Student: A tryptophan sits on a helix at this site, among other aromatic side chains. The target is a bacterial 2-oxoacid dehydrogenase acyltransferase catalytic domain-containing protein, and the design is a 94-residue minibinder.

Target: MKLTYLPFFIKALIIALKEFPVFNASLDDERKEILLKRYYHIGIAVDTPDGLIVPVIRHADRKTVFQLAEEISQLTMQAWEGKLTLNQITGGTFTISNVGPIGSLLATPIINHPEAAILTLHKMEPRMVVRNREGVIRLMMNMALSFDHRIIDGADAIRFTNRMRQLLENPDLLWAEMI

Starting binder: EEIVSDLRDLMKNIFKLLLREIKEMLKEAERNGDDDDDFEKAMRIIDMYFEEFLEMFHGVENDPGFKEFMDMFKEIKKELKDLKKEFKEEDDRR

Predicted complex (target, then binder):
């Protein structure tokens, strides 16, 4: 079970969503309106033998790291057992997806309609990078933001991802913003 | 549209935040009088993060970052054991 980084990504995500509300919005196709949400229900994409399912953590902004970790574990187990209710898989405002094994639907990120964006966490891989003017091999993690261009422009997407990186790379800042 | 992060820095940051969250949990438990069960939960959580760390660094244990993280986990567990000892000493004084 991958508990170590998802709750912390969710914490950083919620701070960024509060600063850039359009990423937490949805599109009402019938009324052609953009719905800005003040609540934060974070979907966690799970690739199960029966297909892709997206259990939702409701009010994720009000939960501690440990509450998030417990709920992720619980929802993931229920997804594998086929025991999720309709209420547990609806009403999300933003989705996080892991890149799954070869052949998984999670390997091709698709925004979970009617949400406006999805953050995809990719495999860690070694890369040559420069540190103190020297080339070193470091294990790097790549994260990709996919967003609905009808709702979100590219400048906001760049600002959002820069904020996410800032929070993830600066724990004192993330800690201060979480309270 | 992409975020690329050094896993060494990311994991170090995550563990700093983990320790702060555990300390807040234990302070809450102390005020409520349930600190023994919450201490054991905190130690199990740290062990789970340690096991995932070992999986991430499997085959790269010679990297200097690996030793840094091993030392950090030892310090975290020591700090929590010291905190548990402090709680018992305060109780004994009362």
């Amino acid at each position: 079970m991958k508990l170590t980084y998802l709750p912390f990504f969710i914490k950083a995500l919620i701070i960024a969503l509060k600063e850039f509300p359009v990423f937490n919005a949805s599109l009402d196709d019938e009324r052609k309106e953009i719905l800005l949400k003040r609540y934060y229900h974070i979907g966690i994409a799970v690739d199960t033998p029966d297909g892709l399912i997206v259990p939702v953590i409701r009010h994720a902004d009000r939960k501690t790291v440990f509450q998030l970790a417990e709920e992720i574990s619980q929802l993931t187990m229920q997804a594998w057992e086929g025991k999720l209710t309709l209420n547990q898989i609806t009403g999300g405002t933003f989705t996080i997806s892991n890149v799954g094994p070869i052949g998984s639907l999670l390997a091709t990120p698709i925004i979970n309609h009617p949400e406006a964006a999805i953050l995809t966490l990719h495999k860690m891989e070694p890369r040559m990078v420069v540190r103190n003017r020297e080339g070193v091999i470091r294990l790097m993690m790549n994260m990709a933001l996919s967003f609905d261009h009808r709702i979100i422009d590219g400048a906001d997407a760049i600002r959002f991802t820069n904020r996410m990186r800032q929070l993830l790379e600066n724990p004192d800042l993330l800690w201060a913003e979480m309270i | 549209e992409e975020i690329v992060s050094d896993l060494r820095d990311l994991m170090k940051n995550i563990f700093k935040l983990l320790l702060r969250e555990i300390k807040e949990m234990l302070k809450e438990a102390e005020r409520n009088g349930d600190d023994d069960d919450d201490f054991e939960k905190a130690m199990r959580i740290i062990d789970m993060y340690f096991e995932e760390f070992l999986e991430m660094f499997h085959g790269v244990e010679n990297d200097p970052g690996f030793k840094e993280f091993m030392d950090m986990f030892k310090e975290i567990k020591k700090e929590l054991k010291d905190l548990k000892k402090e709680f018992k000493e305060e109780d004994d004084r009362r």

How do they meet?

Tutor: The binder's opening strand pairs with a target strand, and its two helices lie against a largely nonpolar surface that includes that tryptophan, W175. All structures and outcomes here are computed, not measured. Each variant makes substitutions in the incumbent, the best binder so far.

Student: Does L7I with I22V hurt binding?

Tutor: No, predicted binding is essentially unchanged. In the first helix, I7 keeps its backbone hydrogen bond to target L139 and its contact with M124, adding M140 and M141. V22 still meets target F66. These nonpolar swaps seem tolerated, but the incumbent stays.

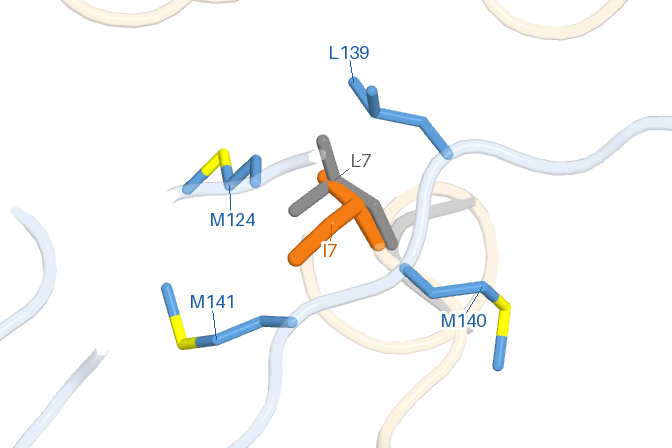
L7I beside target M124, L139, M140 and M141, with the old side chain gray, the new one orange and the target's residues blue. In every panel, a dashed line is a polar contact in that particular model; some don't hold up in repeat predictions, and the text doesn't count them.

Student: Were the binder to carry E1S, how would it fare?

Tutor: Likely on par with the incumbent. The strand's tip trades target F147 for T161 and keeps its backbone hydrogen bond to L145, which needs no particular side chain.

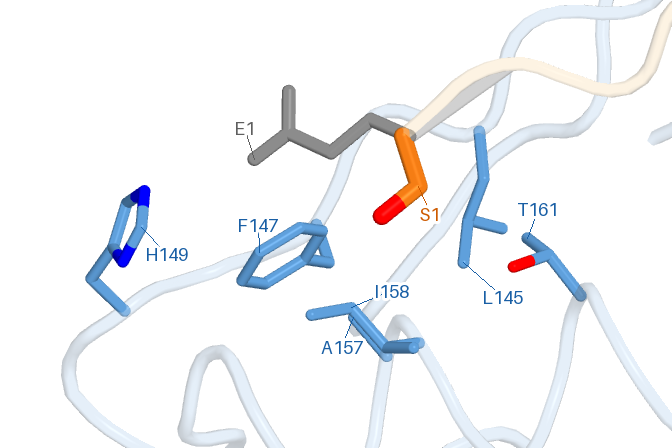
E1S near target L145, F147 and T161.

Student: Does E52V with M56W loosen the hold?

Tutor: No, the modelled hold is about the same, though the pose shifts. In the second helix, valine gives up glutamate's hydrogen bonds to target K2, L3 and T4, while W56 exchanges target Y5 for L139. Losses and gains may cancel.

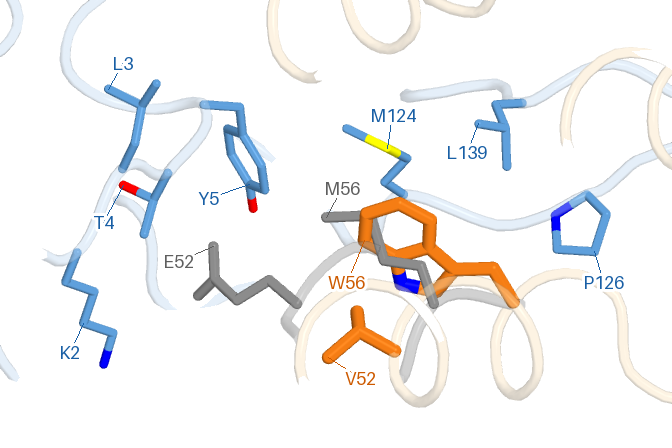
M56W and E52V near target K2, T4, Y5, M124 and L139.

Student: Does I22K reduce affinity?

Tutor: No, it leaves predicted affinity about as is. Lysine loses isoleucine's contact with target F66, suggesting that this contact contributes little.

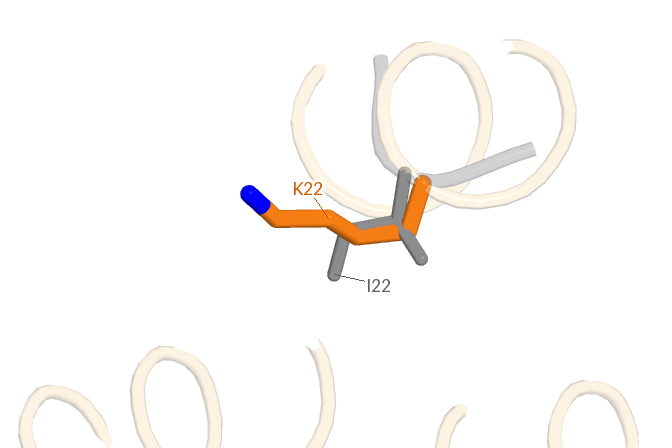
I22K, with the old binder laid onto the new pose and no target residue close enough to draw.

Student: Does D6P hurt binding?

Tutor: Yes, it is predicted to hurt, and the binder has no reliable placement. D6, at the end of the strand, forms salt bridges with target R131 and R138 and rests against M140. Proline removes the charge and constrains the backbone, and either could matter.

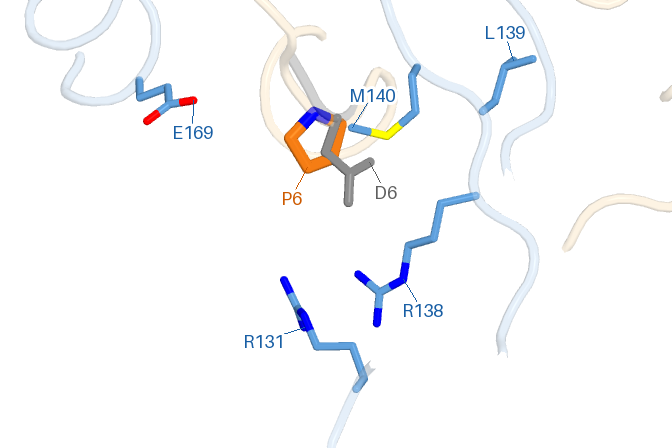
D6P near target R131, R138 and M140.

Student: How would a variant with E2Q, D6H and E21R fare?

Tutor: Likely worse, with its position uncertain. In the incumbent, E2 only grazes the target strand, D6 pairs with the arginines, and E21 lies against target V65 and W175. Each substitution removes a negative charge, and this variant cannot apportion the blame.

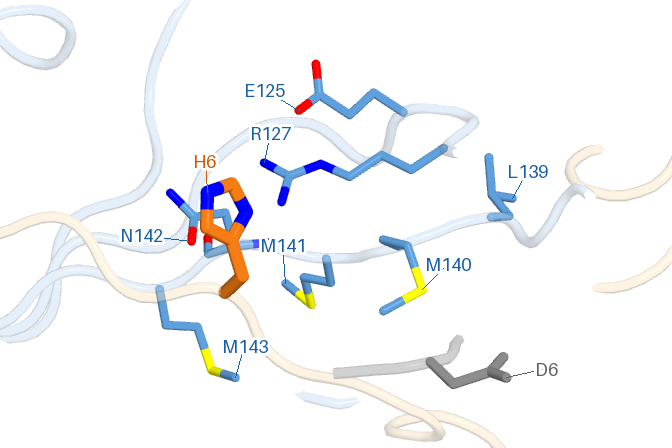
D6H near target R127, L139, M140 and M141, with the variant laid onto the earlier design's pose.

Student: Does D6R with Y49S weaken the hold?

Tutor: Yes, the predicted hold is reduced, and no dependable pose emerges. Arginine would bring positive charge to target R131 and R138. Serine removes a second-helix ring that touches target F8 and hydrogen-bonds to the T4 backbone. Either could be costly.

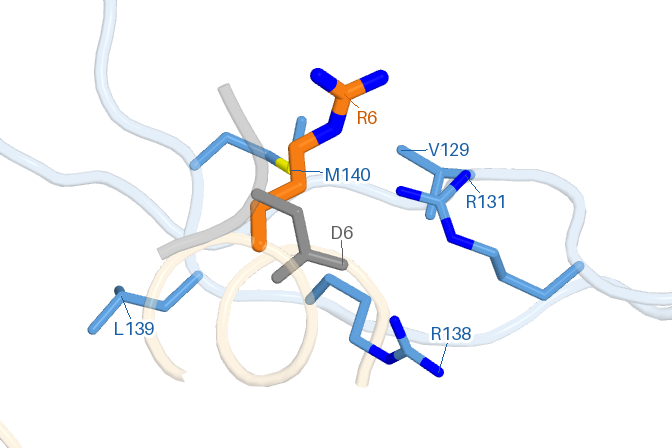
D6R near target R131, R138 and M140, with the variant laid onto the earlier design's pose.

Student: Do E2I, L7I and E55A together reduce affinity?

Tutor: No, computed affinity stays about level. I2 settles against target N142, and I7 again adds M140 and M141. A55 loses the salt bridge to target K2, which appears dispensable in this combination.

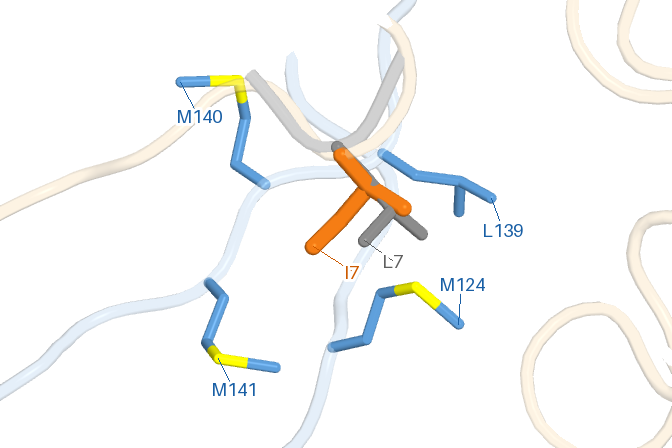
L7I among target M124, L139, M140 and M141.

Student: Does M56S hurt binding?

Tutor: No, modelled binding is essentially unchanged. Serine loses target Y5 but still touches M124. With the tryptophan variant also level, position 56 seems permissive.

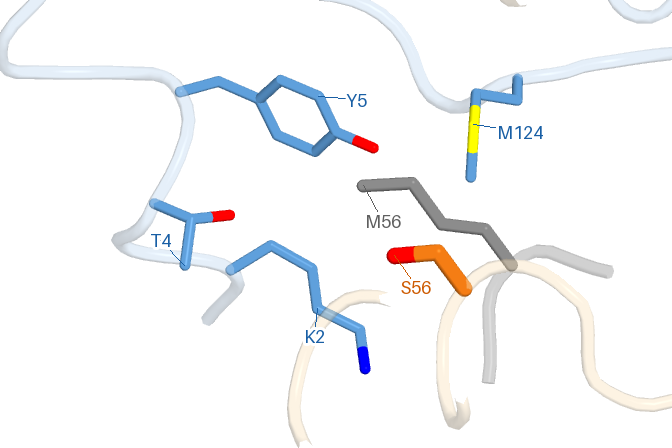
M56S near target Y5 and M124.

Student: Were the binder to carry D6N, how would it fare?

Tutor: Likely worse, without a trustworthy pose. Asparagine has nearly aspartate's shape but no charge, so the salt bridges to target R131 and R138 are probably what matters.

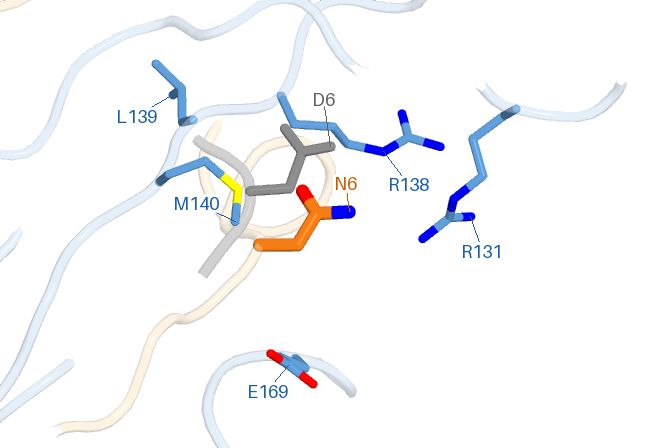
D6N near target R131, R138 and M140.

Student: Does I14R loosen the hold?

Tutor: Yes, the predicted hold weakens, and the placement becomes unreliable. I14, in the first helix, nestles against target Y5 and F8. A long, charged side chain presumably fits poorly in that greasy spot.

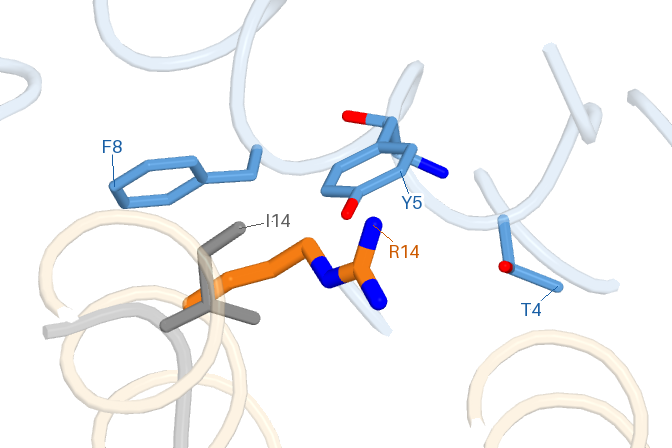
I14R beside target T4, Y5 and F8.

Student: Does D6H alone reduce affinity?

Tutor: Yes, it reduces predicted affinity, again leaving the pose uncertain. Histidine cannot supply a negative charge for target R131 and R138, a lack shared by every replacement tried here. It could by itself account for the earlier triple variant's result.

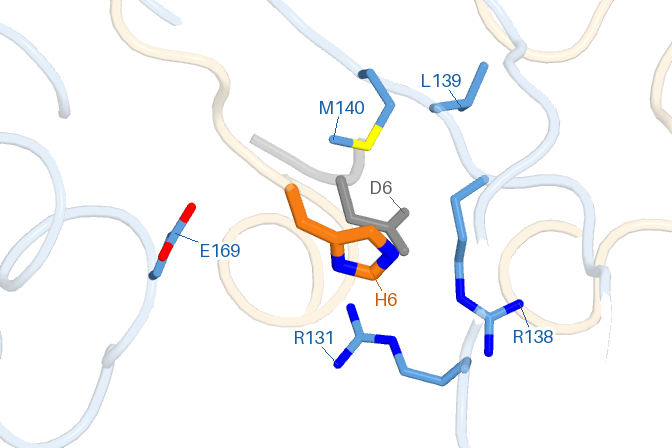
D6H near target R131, R138 and M140.

Student: Does L17Y hurt binding?

Tutor: No, it helps predicted binding greatly, and this variant becomes the incumbent. In the first helix, leucine touches target F8, P171, L174 and W175. Tyrosine keeps F8 and W175, leaves the other two and reaches V65. Its broad ring plausibly fills this aromatic patch better. Elsewhere, binder L7 gains target F9 and N13 loses hydrogen bonds to the target backbone, but those shifts also accompany I22K without benefit.

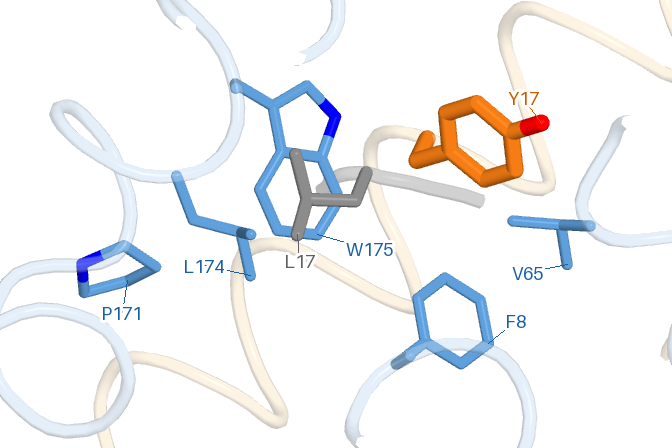
L17Y among target F8, V65, P171, L174 and W175.

Student: With E1S, R8N and F53W added, how would it fare?

Tutor: Likely better, and all three carry forward. S1 hydrogen-bonds to target T161. Early in the first helix, N8 removes a positive charge beside target R138 and hydrogen-bonds to the L139 backbone, while binder D9 gains a salt bridge to R138. W53, in the second helix, only brushes target Y5. Relief of repulsion is a reasonable guess, since E1S alone was neutral earlier, but nothing isolates it.

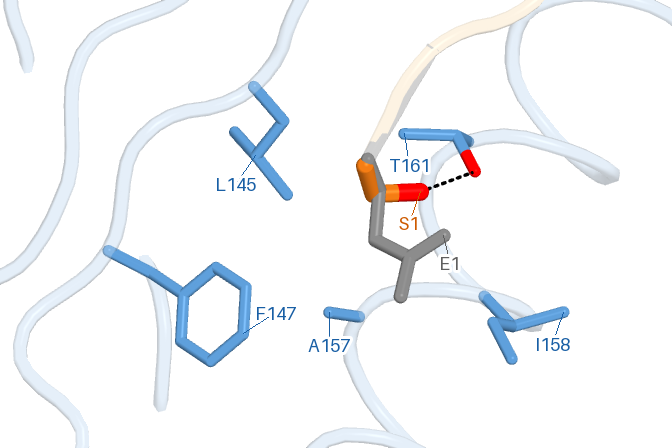
E1S near target L145, A157 and T161.

Student: Does N13K with I22L weaken the hold?

Tutor: No, the modelled hold becomes firmer, and both join the incumbent. K13 keeps asparagine's contact with target P171, lays its long chain against W175 and forms a salt bridge with D172. L22, like isoleucine before it, scarcely reaches target F66. The contacts point to lysine, though the pair is never separated.

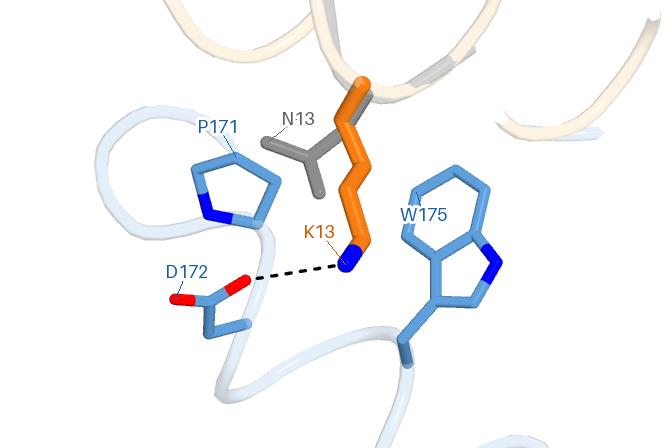
N13K beside target P171, D172 and W175.

Student: Does V4T reduce affinity?

Tutor: No, predicted affinity is about the same, so valine stays. It touches the target only lightly, whereas threonine meets M140 and hydrogen-bonds to N142. That bond may merely replace one with water.

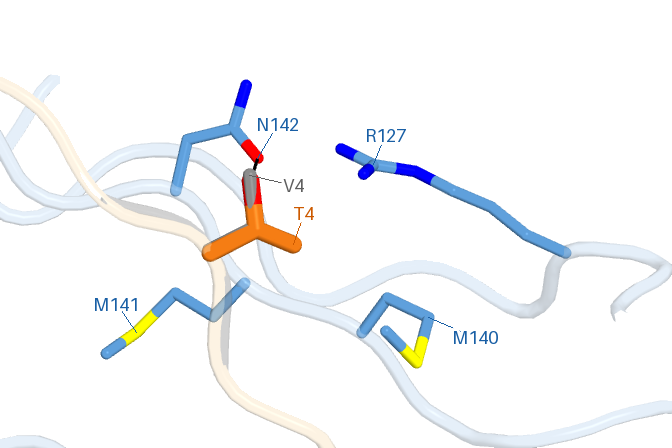
V4T near target M140 and N142.

Student: Does M11A hurt binding?

Tutor: Yes, it is predicted to hurt. From the first helix, M11 bridges target Y5 and L139, which alanine hardly reaches, probably leaving a gap. Binder L10 also loses target W175, and Y49 loses its hydrogen bonds to T4 and Y5. Methionine stays.

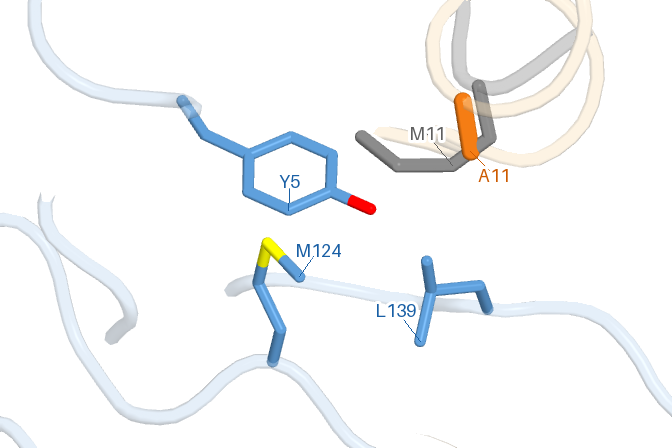
M11A near target Y5, M124 and L139.

Student: Which design is best overall, and what does this target want?

Tutor: The best carries E1S, R8N, N13K, L17Y, I22L and F53W. It is predicted to bind far better than the start, with a confidently modelled interface.

Final binder: SEIVSDLNDLMKKIFKYLLRELKEMLKEAERNGDDDDDFEKAMRIIDMYFEEWLEMFHGVENDPGFKEFMDMFKEIKKELKDLKKEFKEEDDRR

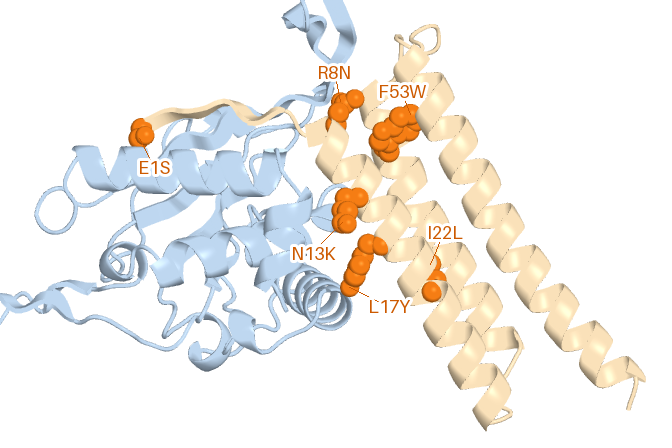
The whole final complex, with the target pale blue, the binder pale orange and side chains that differ from the start as orange spheres.

Tutor: The predictions favor aspartate at binder position 6, facing target R131 and R138, beside a backbone that pairs with target L139, M141, M143 and L145. They favor sizeable nonpolar side chains at binder 11 and 14, against target Y5, F8 and L139, and tyrosine at 17, among target F8, V65 and W175, which gives the largest gain. With less certainty, they favor lysine at binder 13 near target D172 and a neutral polar residue at 8 near target R138.

Binder positions 4, 22 and 56 look tolerant, and an extra contact does not guarantee a gain. The predictions argue against losing the negative charge at 6, putting arginine at 14 or shrinking 11 to alanine.